Tuning a minibinder against a MazG-like catalytic core

The target is a protein from Pseudomonadota annotated as containing the putative catalytic core domain of the NTP pyrophosphohydrolase MazG. The site is a helical surface that runs from acidic residues, through exposed hydrophobic side chains, to a basic end. All structures and binding outcomes here come from computation, and none has been measured.

Target sequence: MRRKCRMTNIYKRALKTWGKEPQMLQVIEEMSELIKEILKNVNRKKDNLAEIIEETADVEIMLNQLKCCYDIEKQVEDYKAQKLLKIEKRLDDWERLKGKQTNE

Starting binder, 92 residues: SFRMLAEALRTSLAKLLDELPDFDPSSPEDVRDARVIARLFRAASRALGAASGRSEPLTFEEALEAFKASYPDPEDARDFERKLRAIKPYLE

A model of the two together, with the target as the first chain:
């Protein structure tokens, strides 16, 4: 079984076992844990990279489960691609304007 | 359900409030954390309002009561309330 198929099966099993609503609300909890660790690091200068790695993994797992739950993996990927093109344009525009200010 | 939503949102806010057990309004770090919590509280109040069939967010007292009711231990509810009230000026 390919790794992607196995992970999708795990997400579907979790949703069936524990229920859609509790698992979607768990996304909120894991995101809050990541917010907590980011604030400690960025705001309080704590050296907590290990905790950030752990909570980032938890959030990624929950987001993959969410995409599986709503069957939106492709739609999310398509939207991400469009967003990245827009972000790249904004970066290019910003650098062009900054170059103008520097030459003045 | 409303009860499950209130419990999930309270749990998330509590995780952040536990990092501010003795909020100091003269501490820039404490104030920055409180402002993040305030944004999450306002989002939670809107979500609970919508779950109740309302077009506006729950008021502070309404949201607080929903969060407190989700605790099985009243001592934990009182501690949550104390921490949340300490940053109430930022929650407007």
């Amino acid at each position: 079984m390919r790794r992607k198929c196995r992970m999708t099966n795990i997400y579907k099993r979790a949703l069936k076992t524990w229920g859609k609503e509790p698992q979607m609300l768990q996304v909120i909890e894991e995101m809050s844990e990541l917010i907590k660790e980011i604030l400690k690091n960025v705001n309080r200068k704590k050296d907590n990279l290990a905790e950030i790695i752990e909570e980032t993994a938890d959030v990624e797992i929950m987001l993959n489960q969410l995409k599986c739950c709503y069957d939106i993996e492709k739609q999310v990927e398509d939207y991400k691609a469009q967003k990245l093109l827009k972000i790249e344009k904004r970066l290019d525009d910003w650098e062009r304007l900054k170059g103008k200010q520097t030459n003045e | 359900s409303f009860r499950m939503l209130a419990e999930a949102l309270r749990t998330s806010l509590a995780k952040l409030l536990d990092e501010l057990p003795d909020f100091d309004p003269s501490s820039p770090e404490d104030v920055r954390d409180a402002r993040v919590i305030a944004r999450l509280f306002r989002a939670a109040s809107r979500a609970l309002g919508a779950a109740s069939g309302r077009s506006e967010p729950l008021t502070f007292e309404e949201a607080l009561e929903a969060f407190k009711a989700s605790y099985p231990d009243p001592e934990d509810a009182r501690d949550f309330e104390r921490k949340l009230r300490a940053i109430k000026p930022y929650l407007e």

The binder's first helix lies along the target from E21 to K40, and its second helix meets target L39, N43 and R44. Each trial alters the template, meaning the best design so far, and is judged against it. Both chains have an E29, so I will say which I mean.

Trial 1 is L20R. If the binder undergoes this replacement, its complex with the target is predicted to form far less readily. Binder L20 sits in the loop after the first helix and only grazes target R44. With arginine there, the model cannot place the binder reliably. A positive charge beside R44 may be repelled, or the leucine may be needed to support the binder's own fold.

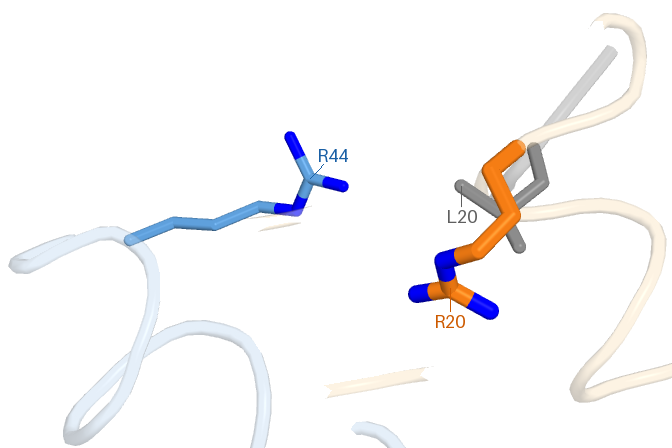
L20R near target R44, with the old side chain in gray, the new one in orange and target residues in blue. Throughout, dashed lines are the polar contacts of just the one model drawn; only those that persist from model to model count as bonds in the text.

Trial 2 combines K15R and D33G. As a result, predicted affinity falls sharply. In the template, K15 on the first helix forms salt bridges with target E29 and E33, while D33 on the second hydrogen-bonds to target N43 and pairs with R44. The variant has no dependable docked structure. Arginine keeps the charge at 15, whereas glycine removes the carboxylate at 33 and tends to weaken a helix. I suspect the glycine, but the two effects cannot be separated.

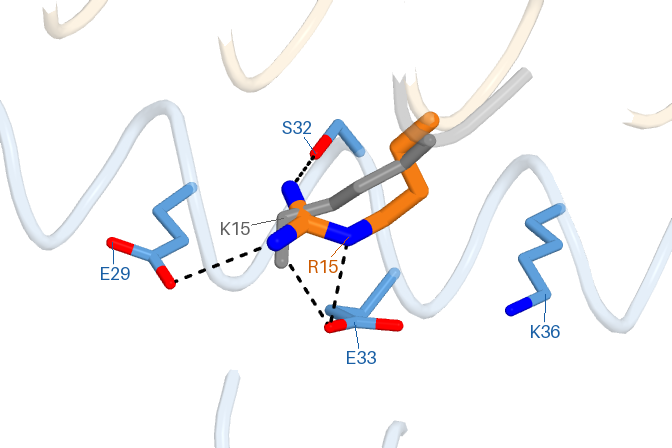
K15R with target E29, S32, E33 and K36.

Trial 3 is K15T, and this variant's modelled grip on the target is tighter than before. Threonine gives up the salt bridges to target E29 and E33 and rests against E33 and K36. Exposed salt bridges often earn little once the costs of shedding water and ordering a long side chain are paid. A compact, neutral residue may also sit more comfortably beside target K36. K15T enters the template.

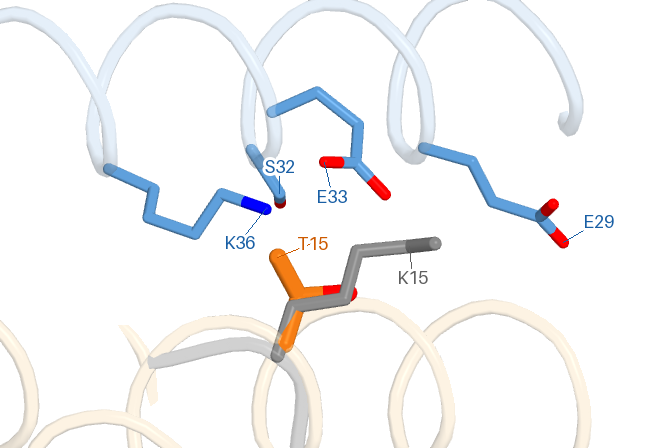
K15T with target E29, S32, E33 and K36.

Trial 4 is M4Q. Following it, the binder is expected to bind less tightly. M4, near the start of the first helix, lies against target E21 and P22, whereas glutamine only brushes E21 and L25. At the far end of the interface, binder E29 also loses its packing against target N43. A polar amide is probably a poor cover for the nonpolar surface that methionine buries, so M4 stays.

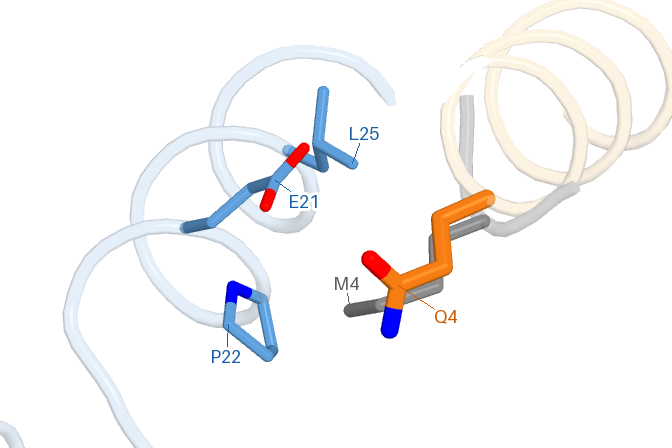
M4Q with target E21, P22 and L25.

Trial 5 is S12A, and with it the complex is computed to form more readily. Binder S12 hydrogen-bonds to target S32 in the starting design, but in the current template it only skims I28, E29 and S32. Alanine makes similarly light contact with I28 and S32, and binder T15 now reaches S32 as well. Removing an underused hydroxyl, in favor of a residue that stabilizes helices, plausibly lets the first helix settle closer. The template now carries S12A and K15T.

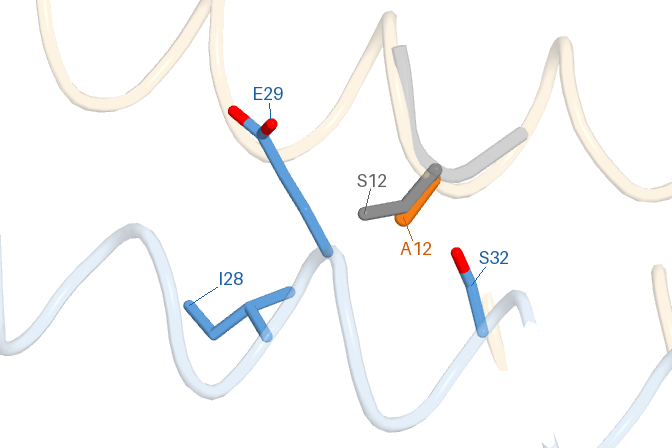
S12A with target I28, E29 and S32.

Trial 6 pairs L20F with E29L on the binder, and the prediction is much looser binding. Phenylalanine grazes target R44 just as leucine does. At position 29, early in the second helix, leucine keeps the backbone hydrogen bond to target N43 and the packing against N43 and R44. These contacts do not explain the loss. Removing a negative charge near R44 could matter, as could crowding in the loop.

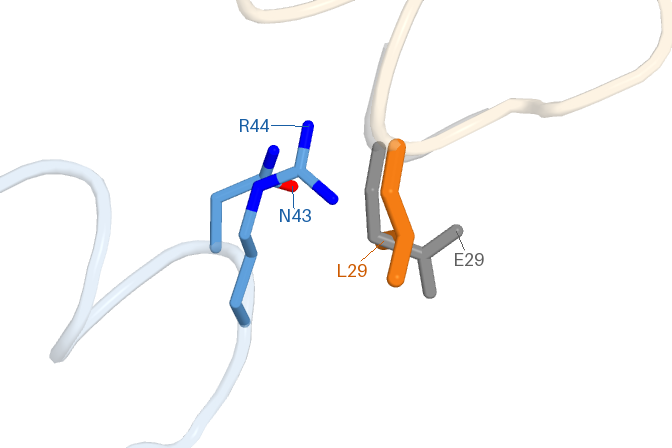
Binder E29L with target N43 and R44.

Trial 7 makes E29P and D33E in the binder. If it undergoes both, the complex is expected to form much less readily. Proline has no stable contact with the target, so position 29 loses its hold on N43 and R44. Glutamate at 33 keeps the hydrogen bond to N43 and the salt bridge to R44, and adds packing against L39 and N43. Nearby, binder D30 loses its salt bridge to R44 and R32 its packing against N43, although E19 gains a backbone hydrogen bond to R44. The pair appears to unsettle the arrangement around the target's basic end.

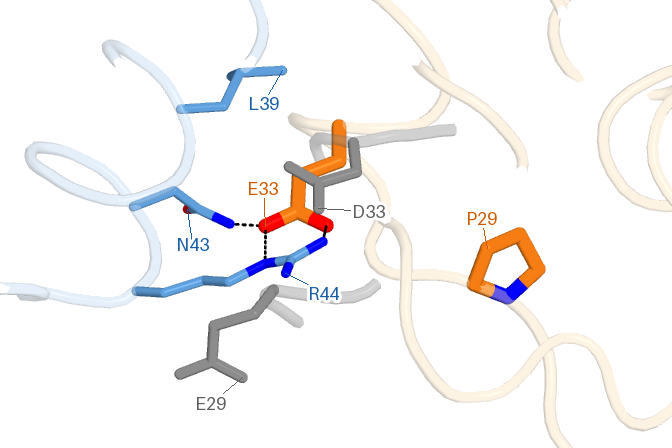
Binder D33E and E29P with target L39, N43 and R44.

Trial 8 is D30N, and as a result the computed affinity drops steeply. D30, on the second helix, forms a salt bridge with target R44, which asparagine hardly reaches. Binder E29 loses its backbone hydrogen bond to N43. In exchange, R32 bonds to the N43 backbone and D33 leans on target L39, evidently without making up the difference. Asparagine is nearly the same shape as aspartate, so the charge looks like the important property.

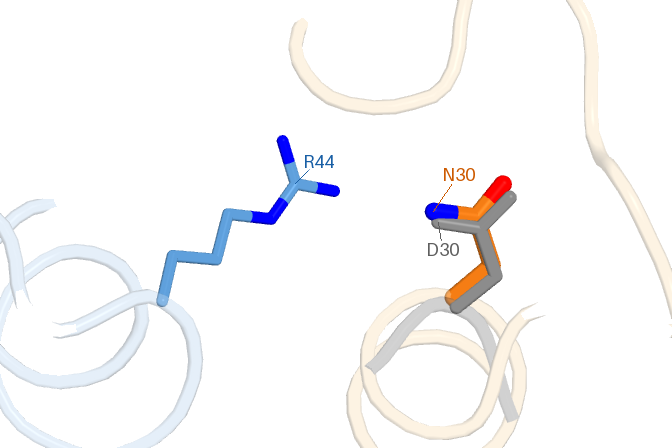
D30N with target R44.

Trial 9 is D30S, and the variant's predicted grip is far looser than the template's. Serine cannot replace the salt bridge to target R44, and no trustworthy binding arrangement emerges. With two neutral polar residues faring poorly here, I infer that hydrogen-bonding ability alone is not enough at 30.

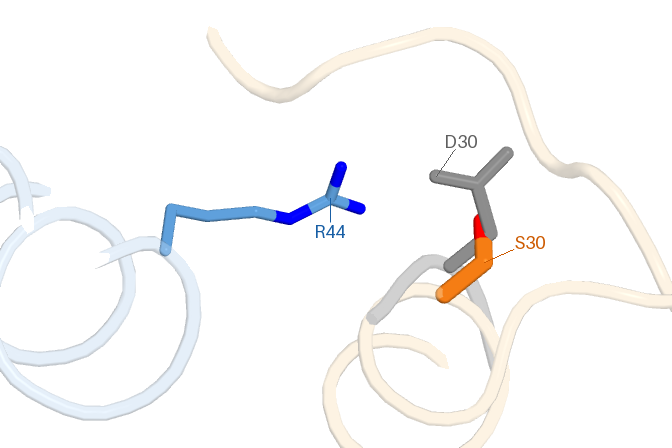
D30S with target R44.

Trial 10 combines E19Q and D33S, after which the binder is expected to bind much less tightly. E19, at the end of the first helix, lies against target K36 and K40 and forms a salt bridge with K40. Glutamine keeps the packing but not the ion pair. Likewise, serine at 33 keeps the hydrogen bond to target N43 but loses the salt bridge to R44. Neither replacement is isolated, but together they suggest that this basic patch needs opposing charge.

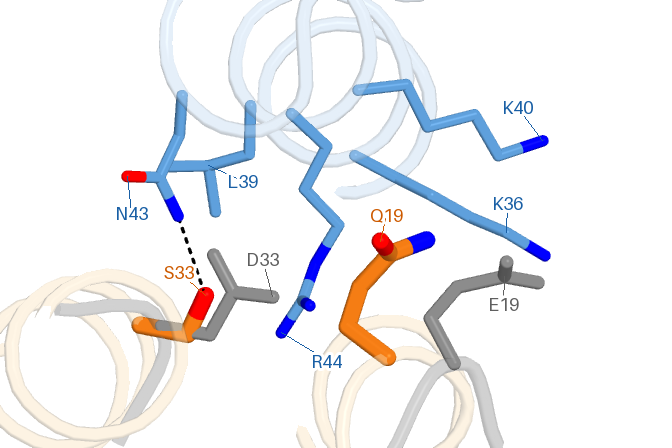
E19Q and D33S with target K36, L39, K40, N43 and R44.

Trial 11 introduces L5V and E29Q into the binder, and the modelled complex forms less readily. Valine, on the first helix, makes firmer contact with target L25 than leucine does. Glutamine at 29 keeps the packing against N43 and R44 and makes backbone hydrogen bonds to both. The contacts alone would not suggest a loss. Valine's weaker preference for helices, or the missing negative charge near R44, could be responsible.

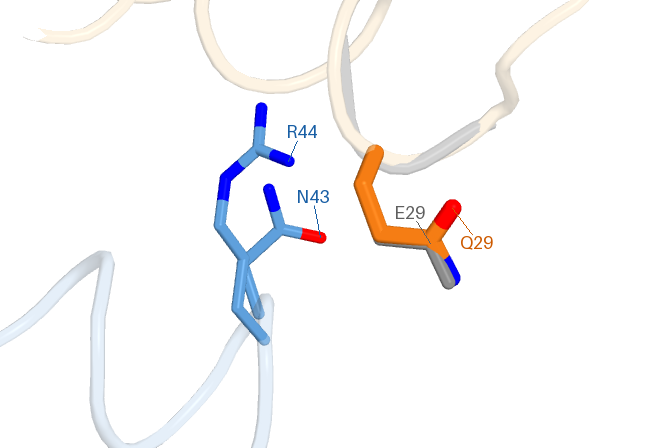
Binder E29Q with target N43 and R44.

Trial 12 is A12L with D33E, and this binder is predicted to hold the target more loosely. Leucine presses against target I28 and S32, where alanine only lightly touches, but binder L9 loses its contact with I28. Glutamate at 33 again keeps the bonds to N43 and R44 and reaches L39. The leucine may displace its neighbor, or the longer acid may shift the second helix. Either way, filling more space brings no net gain.

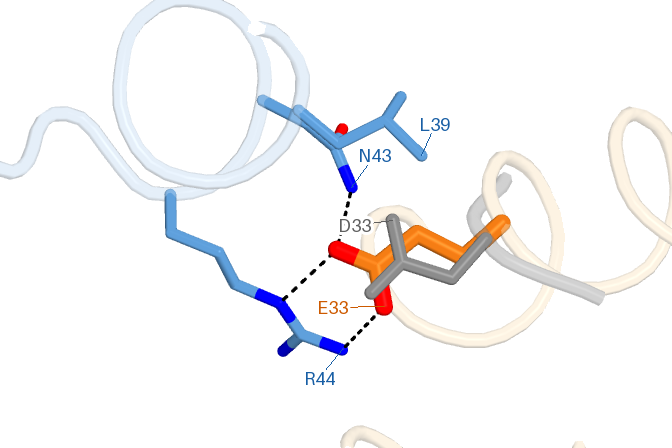
D33E with target L39, N43 and R44.

Trial 13 combines A12T and E19P. With these replacements, the complex should form far less readily, according to the prediction. Threonine sits more fully against target I28 and S32 than alanine does. Proline keeps contact with target K36 but loses K40 and its salt bridge, while binder D18 picks up an ion pair with K36. Proline also lacks the backbone NH that a helix needs, making it the likelier culprit, though threonine may contribute.

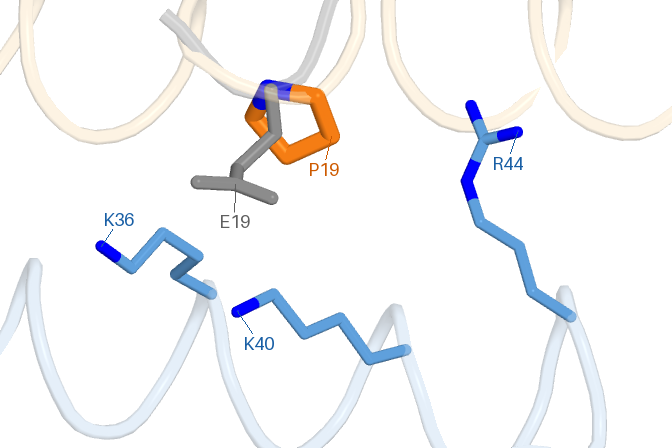
E19P with target K36, K40 and R44.

Trial 14 is D33F, and predicted affinity decreases greatly. Phenylalanine can supply neither the aspartate's hydrogen bond to target N43 nor its salt bridge to R44, and the model finds no convincing way to dock the variant. Despite the nearby target L39, this position seems to call for a small acidic group.

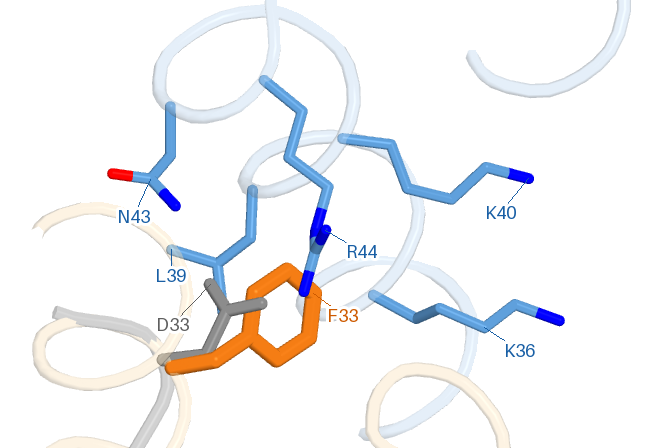
D33F with target K36, L39, K40, N43 and R44.

Trial 15 pairs M4L with R32I, and the variant's computed grip is tighter than before. Leucine stays against target E21 but gives up P22. On the second helix, isoleucine keeps the packing against target N43 without arginine's hydrogen bond. Contacts are lost, so they do not explain the gain. Leucine keeps position 4 nonpolar with a less flexible side chain, and isoleucine removes a positive charge near target R44. Either could help, and both enter the template.

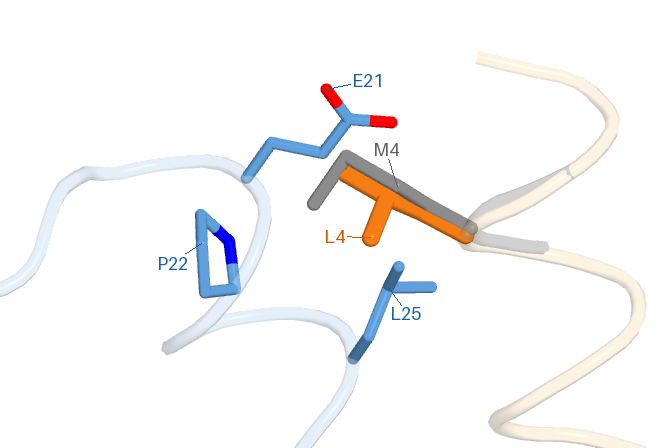
M4L with target E21, P22 and L25.

Trial 16 is T15V. Following it, the binder is expected to bind about as tightly as the template. Valine has nearly the shape of threonine and lies against the same target residues, S32, E33 and K36. The hydroxyl therefore seems dispensable, with compact shape the more useful feature. The template keeps T15.

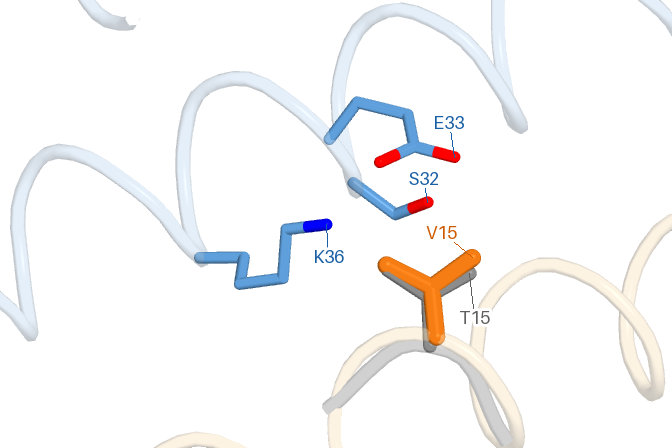
T15V with target S32, E33 and K36.

The best design overall is the one from trial 15, carrying M4L, S12A, K15T and R32I. Its predicted binding is far better than that of the starting design, and its interface is modelled with confidence.

Final binder: SFRLLAEALRTALATLLDELPDFDPSSPEDVIDARVIARLFRAASRALGAASGRSEPLTFEEALEAFKASYPDPEDARDFERKLRAIKPYLE

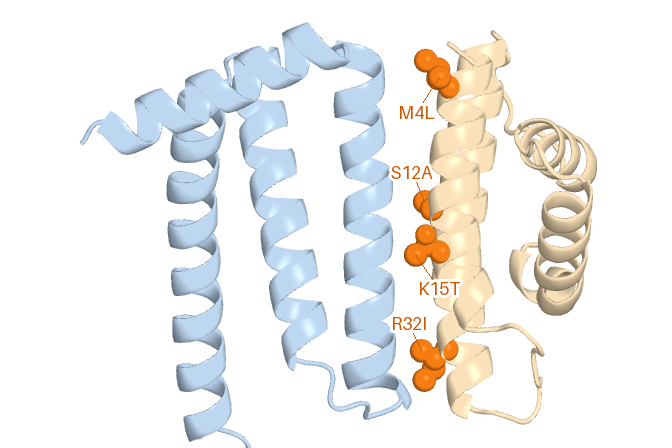
The final complex, with the target in pale blue, the binder in pale orange and the side chains that differ from the start as orange spheres.

Along the first helix, the predictions favor close, largely nonpolar packing. Binder L4 meets target E21, A8 meets L25, L9 meets I28, T11 meets E29, and L16 meets I35 and K36, with the S1 backbone bonding to E21. Position 4 does better with methionine or leucine than with glutamine. Position 12 does best with alanine, although larger residues were tried only alongside other replacements. At 15, compact threonine or valine is preferred to lysine, despite its salt bridges.

At the basic end, the predictions favor acidic side chains: binder E19 against target K40, D30 against R44, and D33 against both N43 and R44. The evidence is most direct for D30 and D33. Binder E29, I32 and V36 complete the packing around target L39, N43 and R44, and no variant that changes binder E29 or L20 improves on its template. The things to avoid are neutralizing those acids, adding positive charge near target R44, placing a bulky ring at 33, and probably putting proline or glycine into the contacting helices.